# Substitutions in a minibinder designed against a DUF1311 domain-containing protein

The target was a DUF1311 domain-containing protein from Pseudomonadota.

Target sequence: MRFQTFFILAIGFAGVTQPVLAQDCSSLDQAGMNQCAGESYAKADSELNAQYRELRQRLSGDKEGLGRLTTAQRNWIAFRDAECDFATAGVAGGSIFPTVQANCLETITRSRIDDFNTYLTCEEGDLSCPVPPAG

Starting binder sequence: DEEDIEVSEEMVEMPEDFYNQMMEMLRKNPNAKEQLSIVIAEMLAFIEMMLEIAEEEEEDDDDDDDEDEIEDLYIMLLQLQTQLKWLQSQAQ

Here is the predicted structure of the unmutated complex.
Amino acid sequence: MRFQTFFILAIGFAGVTQPVLAQDCSSLDQAGMNQCAGESYAKADSELNAQYRELRQRLSGDKEGLGRLTTAQRNWIAFRDAECDFATAGVAGGSIFPTVQANCLETITRSRIDDFNTYLTCEEGDLSCPVPPAG
Amino acid sequence: DEEDIEVSEEMVEMPEDFYNQMMEMLRKNPNAKEQLSIVIAEMLAFIEMMLEIAEEEEEDDDDDDDEDEIEDLYIMLLQLQTQLKWLQSQAQ
Repeated sequence: MRFQTFFILAIGFAGVTQPVLAQDCSSLDQAGMNQCAGESYAKADSELNAQYRELRQRLSGDKEGLGRLTTAQRNWIAFRDAECDFATAGVAGGSIFPTVQANCLETITRSRIDDFNTYLTCEEGDLSCPVPPAG
Repeated sequence: DEEDIEVSEEMVEMPEDFYNQMMEMLRKNPNAKEQLSIVIAEMLAFIEMMLEIAEEEEEDDDDDDDEDEIEDLYIMLLQLQTQLKWLQSQAQ
């Protein structure tokens, strides 16, 4: 299979760092608002994925716990995507749709970040915690 | 052949810089939208193939440790798929 060809074209200059300056998304033109909302969603998605990997690491060797986490996360992704499709249907095809869609995706993703943070910061001895402490 | 689903975590964790570079290119050069749309469509087709392979591997109970890594990859591919579909809507 030719996996390397596609990824080299897509990722070739990922090493260039550009600082993100704080911008008020609402003061930008429509293309700028779309980009600002998309960046915020991508950042939330990256934060969630890092938390998910930490949860999996803490559950290392707990096959049933890993299965429960994976099932929950798979269903959550399906819910987030479907909910945002439903919630934004009224603006589908309009110029504001990408901003509204990205805002919806981010909002639901940040709620999941809060859930995962709760699991990752349980006090020692909390029997209701679904994962062991960091060690 | 069993190495077909070997995907590095760096590849699944589409860098934020890639997303920002694609959006900047779309803003600066509207004529790049068609080329970017083709690349995104190829990446989406690849992800769908990987998701199908990962689903078939989940039904194999003989290799539990590899199944856990396949499940993690599946979750990451679903997340990446959502991001690429959103980017595709920008390339129109």

All structures and binding outcomes described here came from computation rather than experiment.

## Mutant 1

The starting binder received three substitutions: E to D at position 24, D to P at position 68 and I to V at position 75. E24, in helix 1, had grazed target Q35. In helix 3, the D68 backbone had hydrogen-bonded to target R56, and I75 had packed against target Y52, T70, Q73 and R74.

The mutant was annotated as strongly lowering predicted affinity, and the starting binder remained the working design. No reliable pose emerged. Proline may have distorted the helix, or valine underfilled the isoleucine site, but the effects could not be separated.

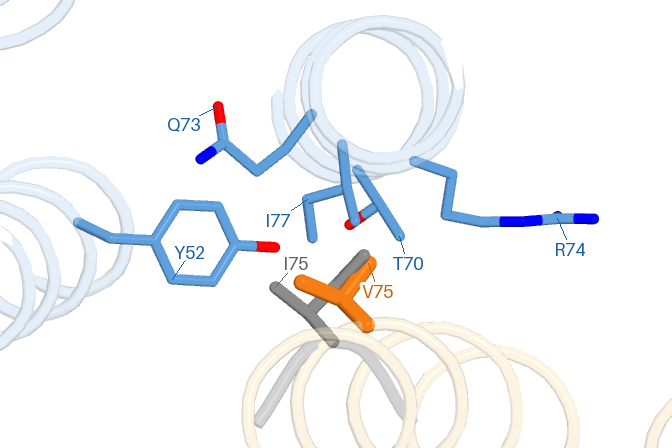
I to V at position 75, with the old side chain gray, the new one orange and target Y52, T70, Q73, R74 and I77 blue. Throughout, dashed lines are the polar contacts of just the one model drawn; only those that persist from model to model count as bonds in the text.

## Mutant 2

M was changed to N at position 23 in helix 1, where methionine had rested on target Q35. Binding was expected to be on par with the working design, which was retained. N23 made no stable target contact, and binder Y19 left target E39 as the pose shifted, suggesting that these contacts contributed little.

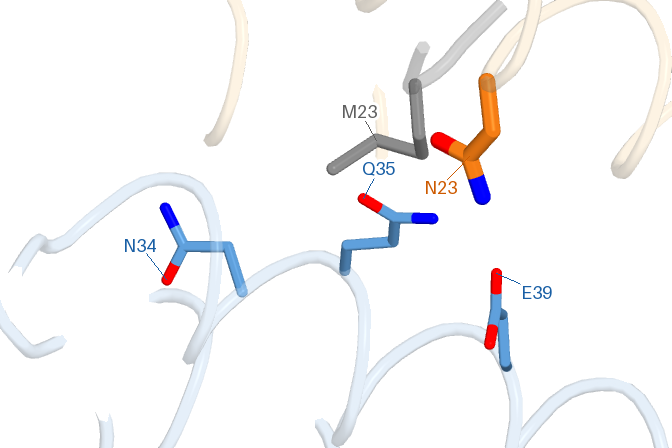
M to N at position 23, with target N34, Q35 and E39.

## Mutant 3

E was changed to R at position 16, a helix 1 site that had only brushed target E39 and K43. The charge reversal was of note for leaving predicted binding essentially unmoved, and was not kept. R16 lay against target A42, while binder T82 lost its hydrogen bond to target R80 in a shifted pose. These changes may have been minor or offsetting.

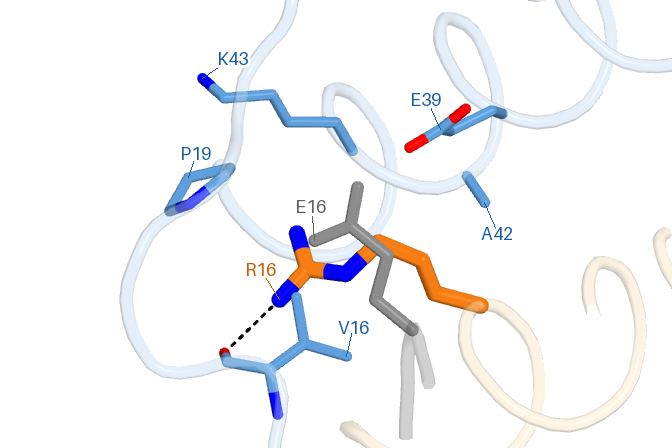
E to R at position 16, with target E39, A42 and K43.

## Mutant 4

T was changed to S at position 82 in helix 3. Threonine had hydrogen-bonded to target R80 and D81 and packed against D81 and L105. The prediction for this pairing with the target was unfavorable, and T82 stayed. The mutant could not be placed reliably. Serine retains the hydroxyl, so the loss of packing by the threonine methyl group was a plausible cause.

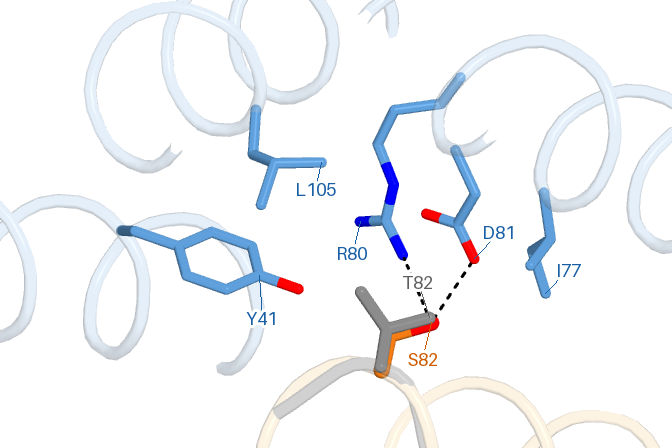
T to S at position 82, with target R80, D81 and L105.

## Mutant 5

M was changed to L at position 49, a helix 2 site without persistent target contact. Computed binding came out about equal to that of the working design, which was retained. L49 also stayed off the target. Among other changes in a shifted pose, binder D72 lost its salt bridge to target R56, suggesting that this ion pair was dispensable or compensated.

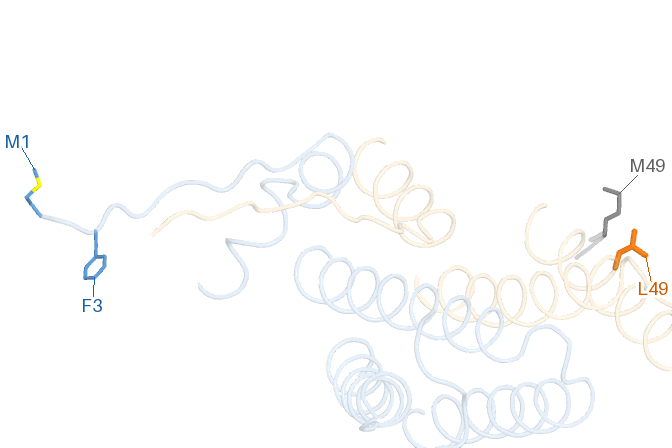
M to L at position 49, with target M1 and F3.

## Mutant 6

D was changed to L at position 72 in helix 3, where aspartate had lain against target R56 and formed a salt bridge with it. The mutant was annotated as enhancing predicted affinity and became the working design.

L72 packed against target Y52, R53 and R56. As the pose shifted, binder E71 took over the salt bridge to R56, binder M76 reached target N49, and binder T82 lost its hydrogen bond to target R80. The tyrosine ring and the aliphatic stems of the arginines probably offered a surface better suited to leucine than to a short carboxylate.

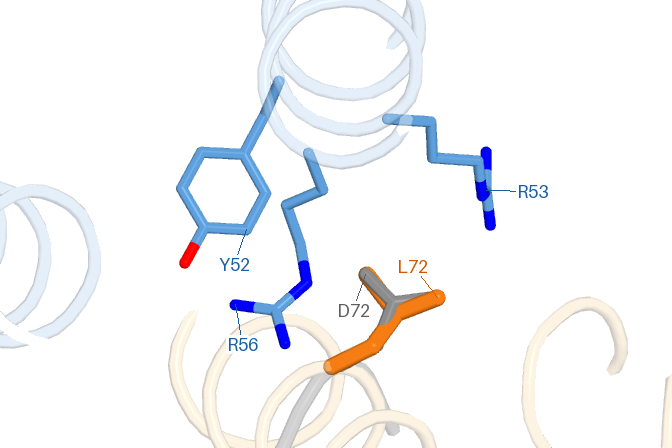
D to L at position 72, with target Y52, R53 and R56.

## Mutant 7

Helix 3 received L to D at position 72, M to S at position 76 and Q to N at position 90. L72 had contacted target Y52, R53 and R56, M76 target N49 and Y52, and Q90 target N34. Binding was expected to be weaker than for the working design, and the set was dropped.

D72 restored its salt bridge to target R56 but lacked the wider packing, and S76 lost contact. N90 hydrogen-bonded to target N34 and touched P98. Reduced nonpolar coverage around target Y52 was a likely cause, although no substitution was isolated.

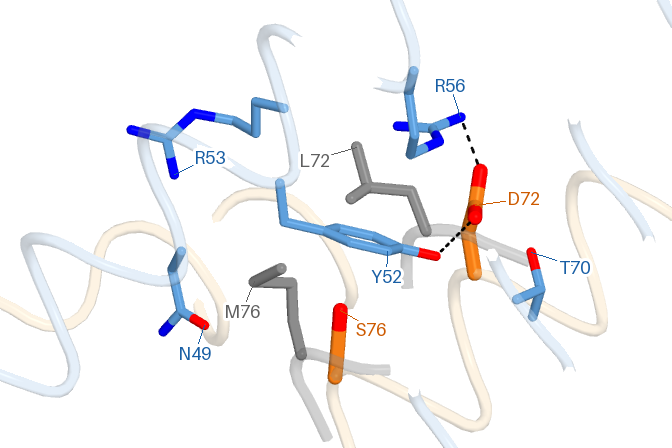
L to D at position 72 and M to S at position 76, with target N49, Y52, R53 and R56.

## Mutant 8

This mutant combined K to E at position 28, V to L at position 39 and Q to N at position 79. Binder K28 and V39 had lacked stable target contacts, whereas Q79, in helix 3, had hydrogen-bonded to target D45, N49 and R80 and touched I77. The combination was of note for impairing predicted binding, and was not kept.

N79 still bonded to target N49 and R80, but only rested against D45 and no longer met I77. Its shorter reach may have been responsible, though the other substitutions could have contributed.

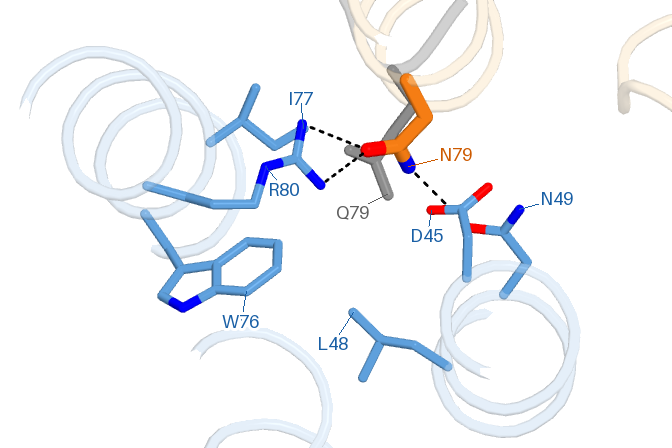
Q to N at position 79, with target D45, N49, I77 and R80.

## Mutant 9

Q was changed to R at position 83 in helix 3, where glutamine had touched target Y41 and hydrogen-bonded to D45. The predicted effect on target binding was favorable, and the mutant became the working design. In a shifted pose, R83 formed a salt bridge with target D45 and lay along Y41, A42 and D45. Arginine probably helped by pairing a complementary charge with a longer packing surface.

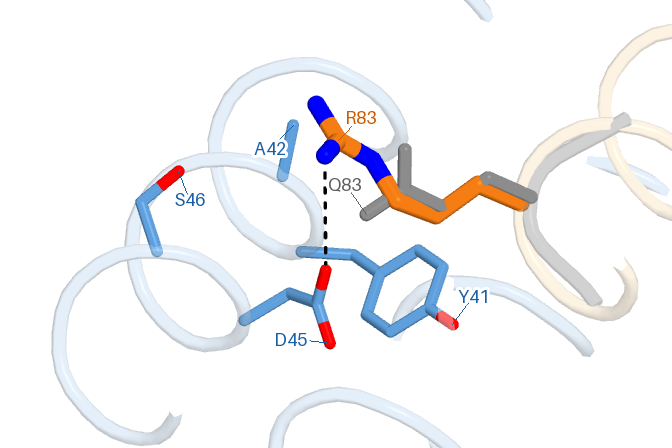
Q to R at position 83, with target Y41, A42 and D45.

## Mutant 10

The substitutions were E to V at position 58, M to L at position 76 and Q to M at position 90. E58, in helix 2, had formed a salt bridge with target R74. M76 had contacted target N49 and Y52, and Q90 target P98. Computed binding came out far stronger than for the working design, and all three were carried forward.

V58 had no stable target contact, L76 retained target N49, and M90 spread across target N34, Q35 and P98. The backbone of binder M23 also gained a hydrogen bond to target Q35. Broader packing by the flexible, nonpolar methionine was one plausible explanation, but the gain could be assigned only to the set.

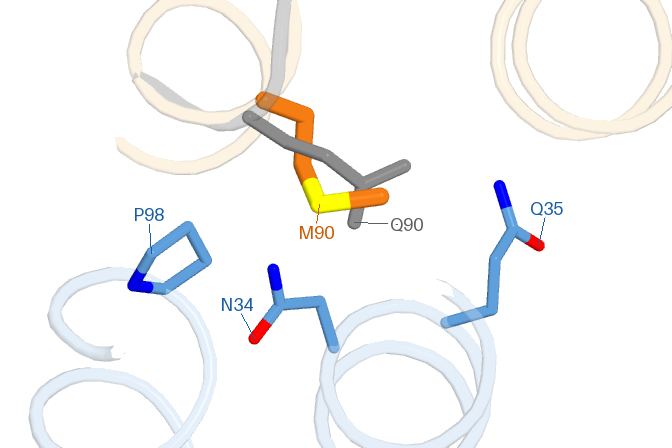
Q to M at position 90, with target N34, Q35 and P98.

## Mutant 11

W was changed to Y at position 86 in helix 3. Tryptophan had sat against target G38, P98, Q101 and A102 and hydrogen-bonded to the P98 backbone. The mutant was annotated as lowering predicted affinity, and W86 stayed. Y86 kept these partners and added a hydrogen bond to the backbone of target N34. The larger indole presumably filled the site better, outweighing the extra bond.

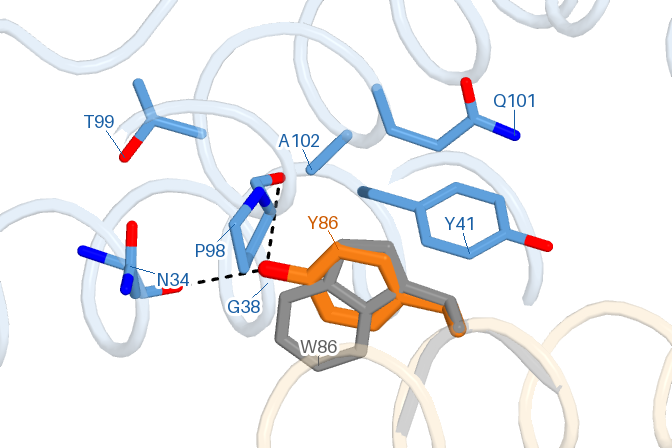
W to Y at position 86, with target N34, G38, P98, Q101 and A102.

## Mutant 12

V was changed to I at position 7, a loop site with no lasting target contact. Binding was expected to match the working design, which was retained. I7 likewise made no stable contact, so its extra carbon apparently had nothing to act on.

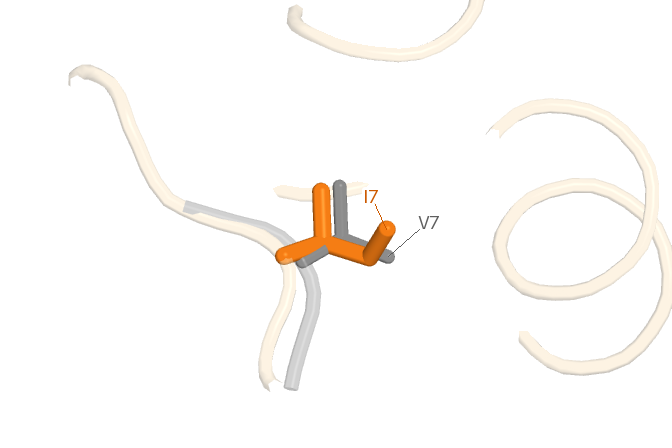
V to I at position 7, with no target residue near enough to be drawn.

## Mutant 13

D was changed to E at position 68, whose backbone had hydrogen-bonded to target R56. The substitution was of note for leaving predicted binding about level, and was not adopted. E68 kept that bond, added others to target S60 and the G61 backbone, and touched target L66. The cost of ordering and desolvating a longer charged side chain may have cancelled these gains.

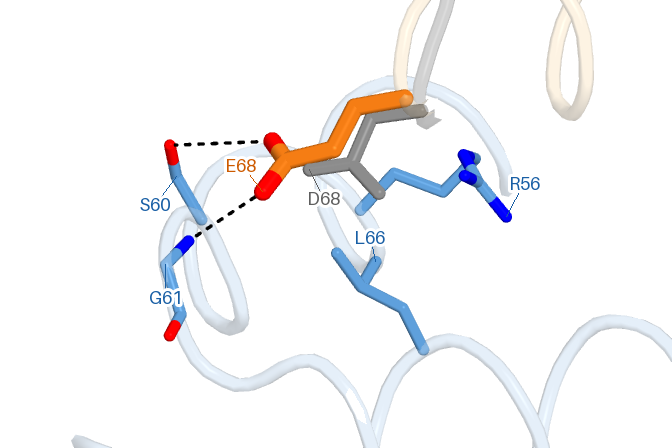
D to E at position 68, with target R56, S60, G61 and L66.

## Mutant 14

D was changed to Y at position 62, a loop site in marginal contact with target K63. The predicted effect on target binding was negligible, and the working design stood. Y62 found no stable partner, and an aromatic ring probably offered little without a surface to cover.

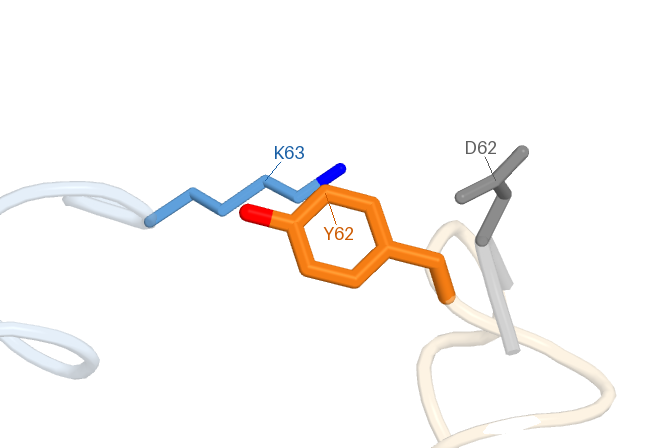
D to Y at position 62, with target K63.

## Mutant 15

Q was changed to P at position 79, where glutamine had hydrogen-bonded to target D45, N49 and R80 and rested on I77. Computed binding came out far weaker than for the working design, and Q79 stayed.

P79 retained only the contact with target I77, and binder E71 lost its salt bridge to target R56. Loss of the polar network probably mattered, and proline, which lacks a backbone amide hydrogen, may also have strained helix 3.

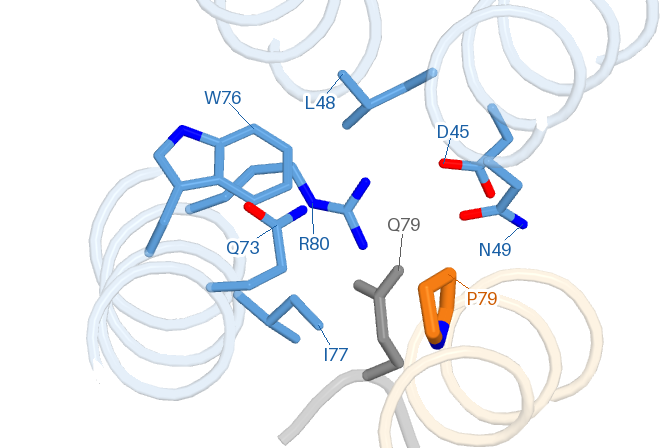
Q to P at position 79, with target D45, N49, I77 and R80.

## Mutant 16

E was changed to K at position 67 in helix 3, where glutamate had skimmed target K63. Binding was expected to be on par with the working design, which was retained. K67 made no persistent contact. Tolerance of either charge suggested that this peripheral site contributed little.

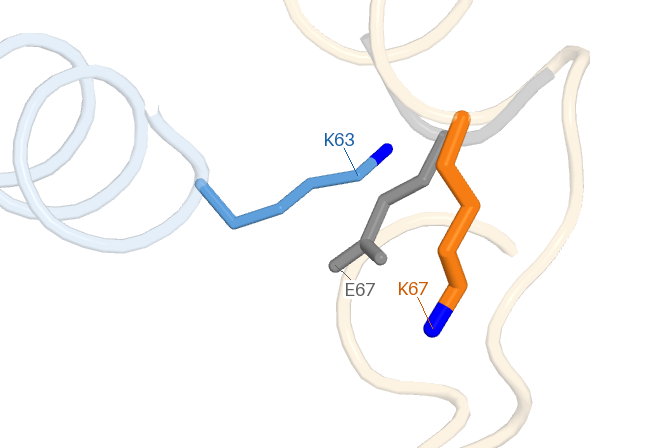
E to K at position 67, with target K63.

## Mutant 17

This mutant combined L to A at position 26, V to M at position 58 and Q to N at position 79. L26, in helix 1, had grazed target Q35, V58 had lacked stable contact, and Q79 had bonded to target D45, N49 and R80. The set was of note for weakening predicted binding, and was dropped.

A26 lost contact and M58 just reached target T70. N79 bonded to target N49 and R80 but again made no hydrogen bond to D45. This fitted a need for the length of glutamine, without isolating it.

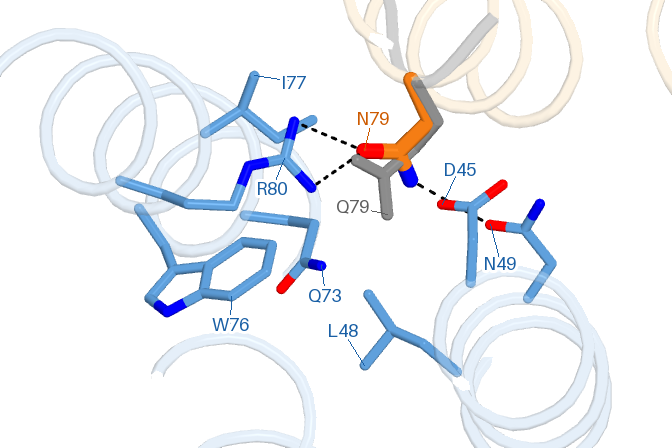
Q to N at position 79, with target D45, N49, I77 and R80.

## Mutant 18

I was changed to R at position 75, where isoleucine had nestled against target Y52, Q73 and R74. The substitution merited attention because it severely impaired predicted binding, and I75 stayed. No dependable pose was obtained. A long, positively charged side chain probably fitted poorly into this packed site beside target R74.

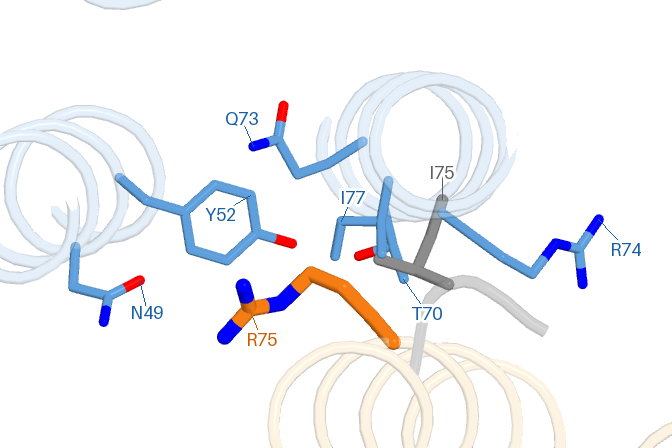
I to R at position 75, with target Y52, Q73 and R74.

## Mutant 19

The substitutions were L to A at position 26, V to M at position 58 and Q to A at position 81. L26 had brushed target Q35, while binder V58 and Q81 had lacked stable target contacts. The predicted effect on target binding was unfavorable, and the working design stood.

A26 and M58 only grazed target Q35 and T70, respectively, and A81 stayed off the target, so the contacts did not explain the result. The two substitutions shared with mutant 17 may have contributed to both losses.

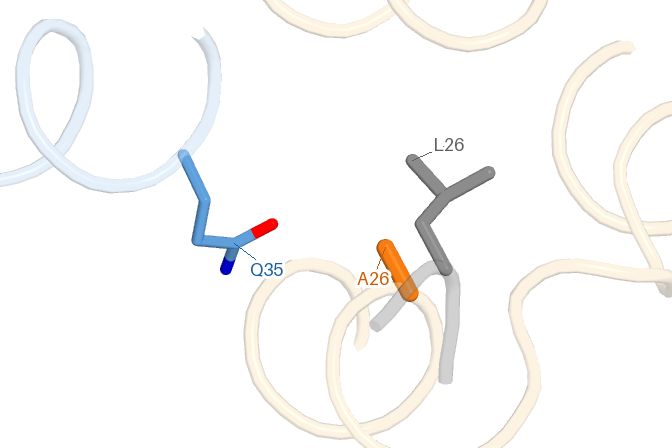
L to A at position 26, with target Q35.

## Final design

The best design overall was mutant 10, predicted to bind far better than the start and with a confidently modelled interface. It carried E to V at position 58, D to L at position 72, M to L at position 76, Q to R at position 83 and Q to M at position 90.

Final binder sequence: DEEDIEVSEEMVEMPEDFYNQMMEMLRKNPNAKEQLSIVIAEMLAFIEMMLEIAEEEVEDDDDDDDEDEIELLYILLLQLQTRLKWLQSMAQ

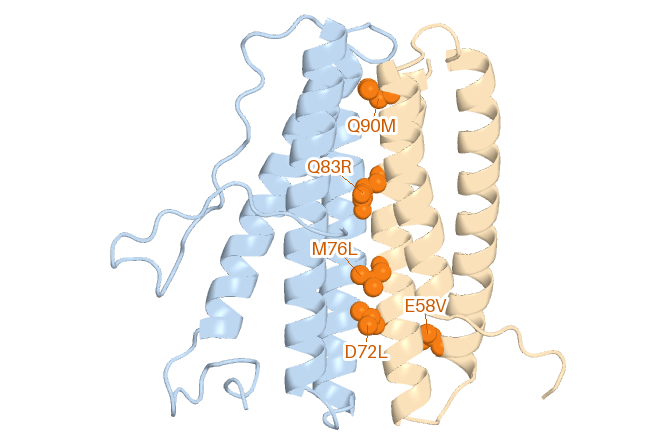
The final complex, with the target pale blue, the binder pale orange and side chains that differ from the start as orange spheres.

## What the predictions favored

One face of binder helix 3 carried most of the interface, with support from helix 1. The predictions favored aliphatic side chains around target Y52: leucine over aspartate at binder position 72, despite the nearby target arginines, and isoleucine at 75. Further along, they favored glutamine at 79 to reach target D45, N49 and R80, threonine at 82 against target D81 and L105, and arginine at 83 opposite target D45. Near target P98, tryptophan was preferred to tyrosine at binder position 86. Methionine at 90 was supported only in combination with valine at 58 and leucine at 76.

The predictions argued against proline in helix 3, arginine at 75, and smaller side chains at 79, 82 and 86. Single substitutions in loops or at the periphery made little difference, and extra hydrogen bonds did not by themselves improve computed binding. Overall, they favored close packing along helix 3, with polar groups long enough to meet their target partners.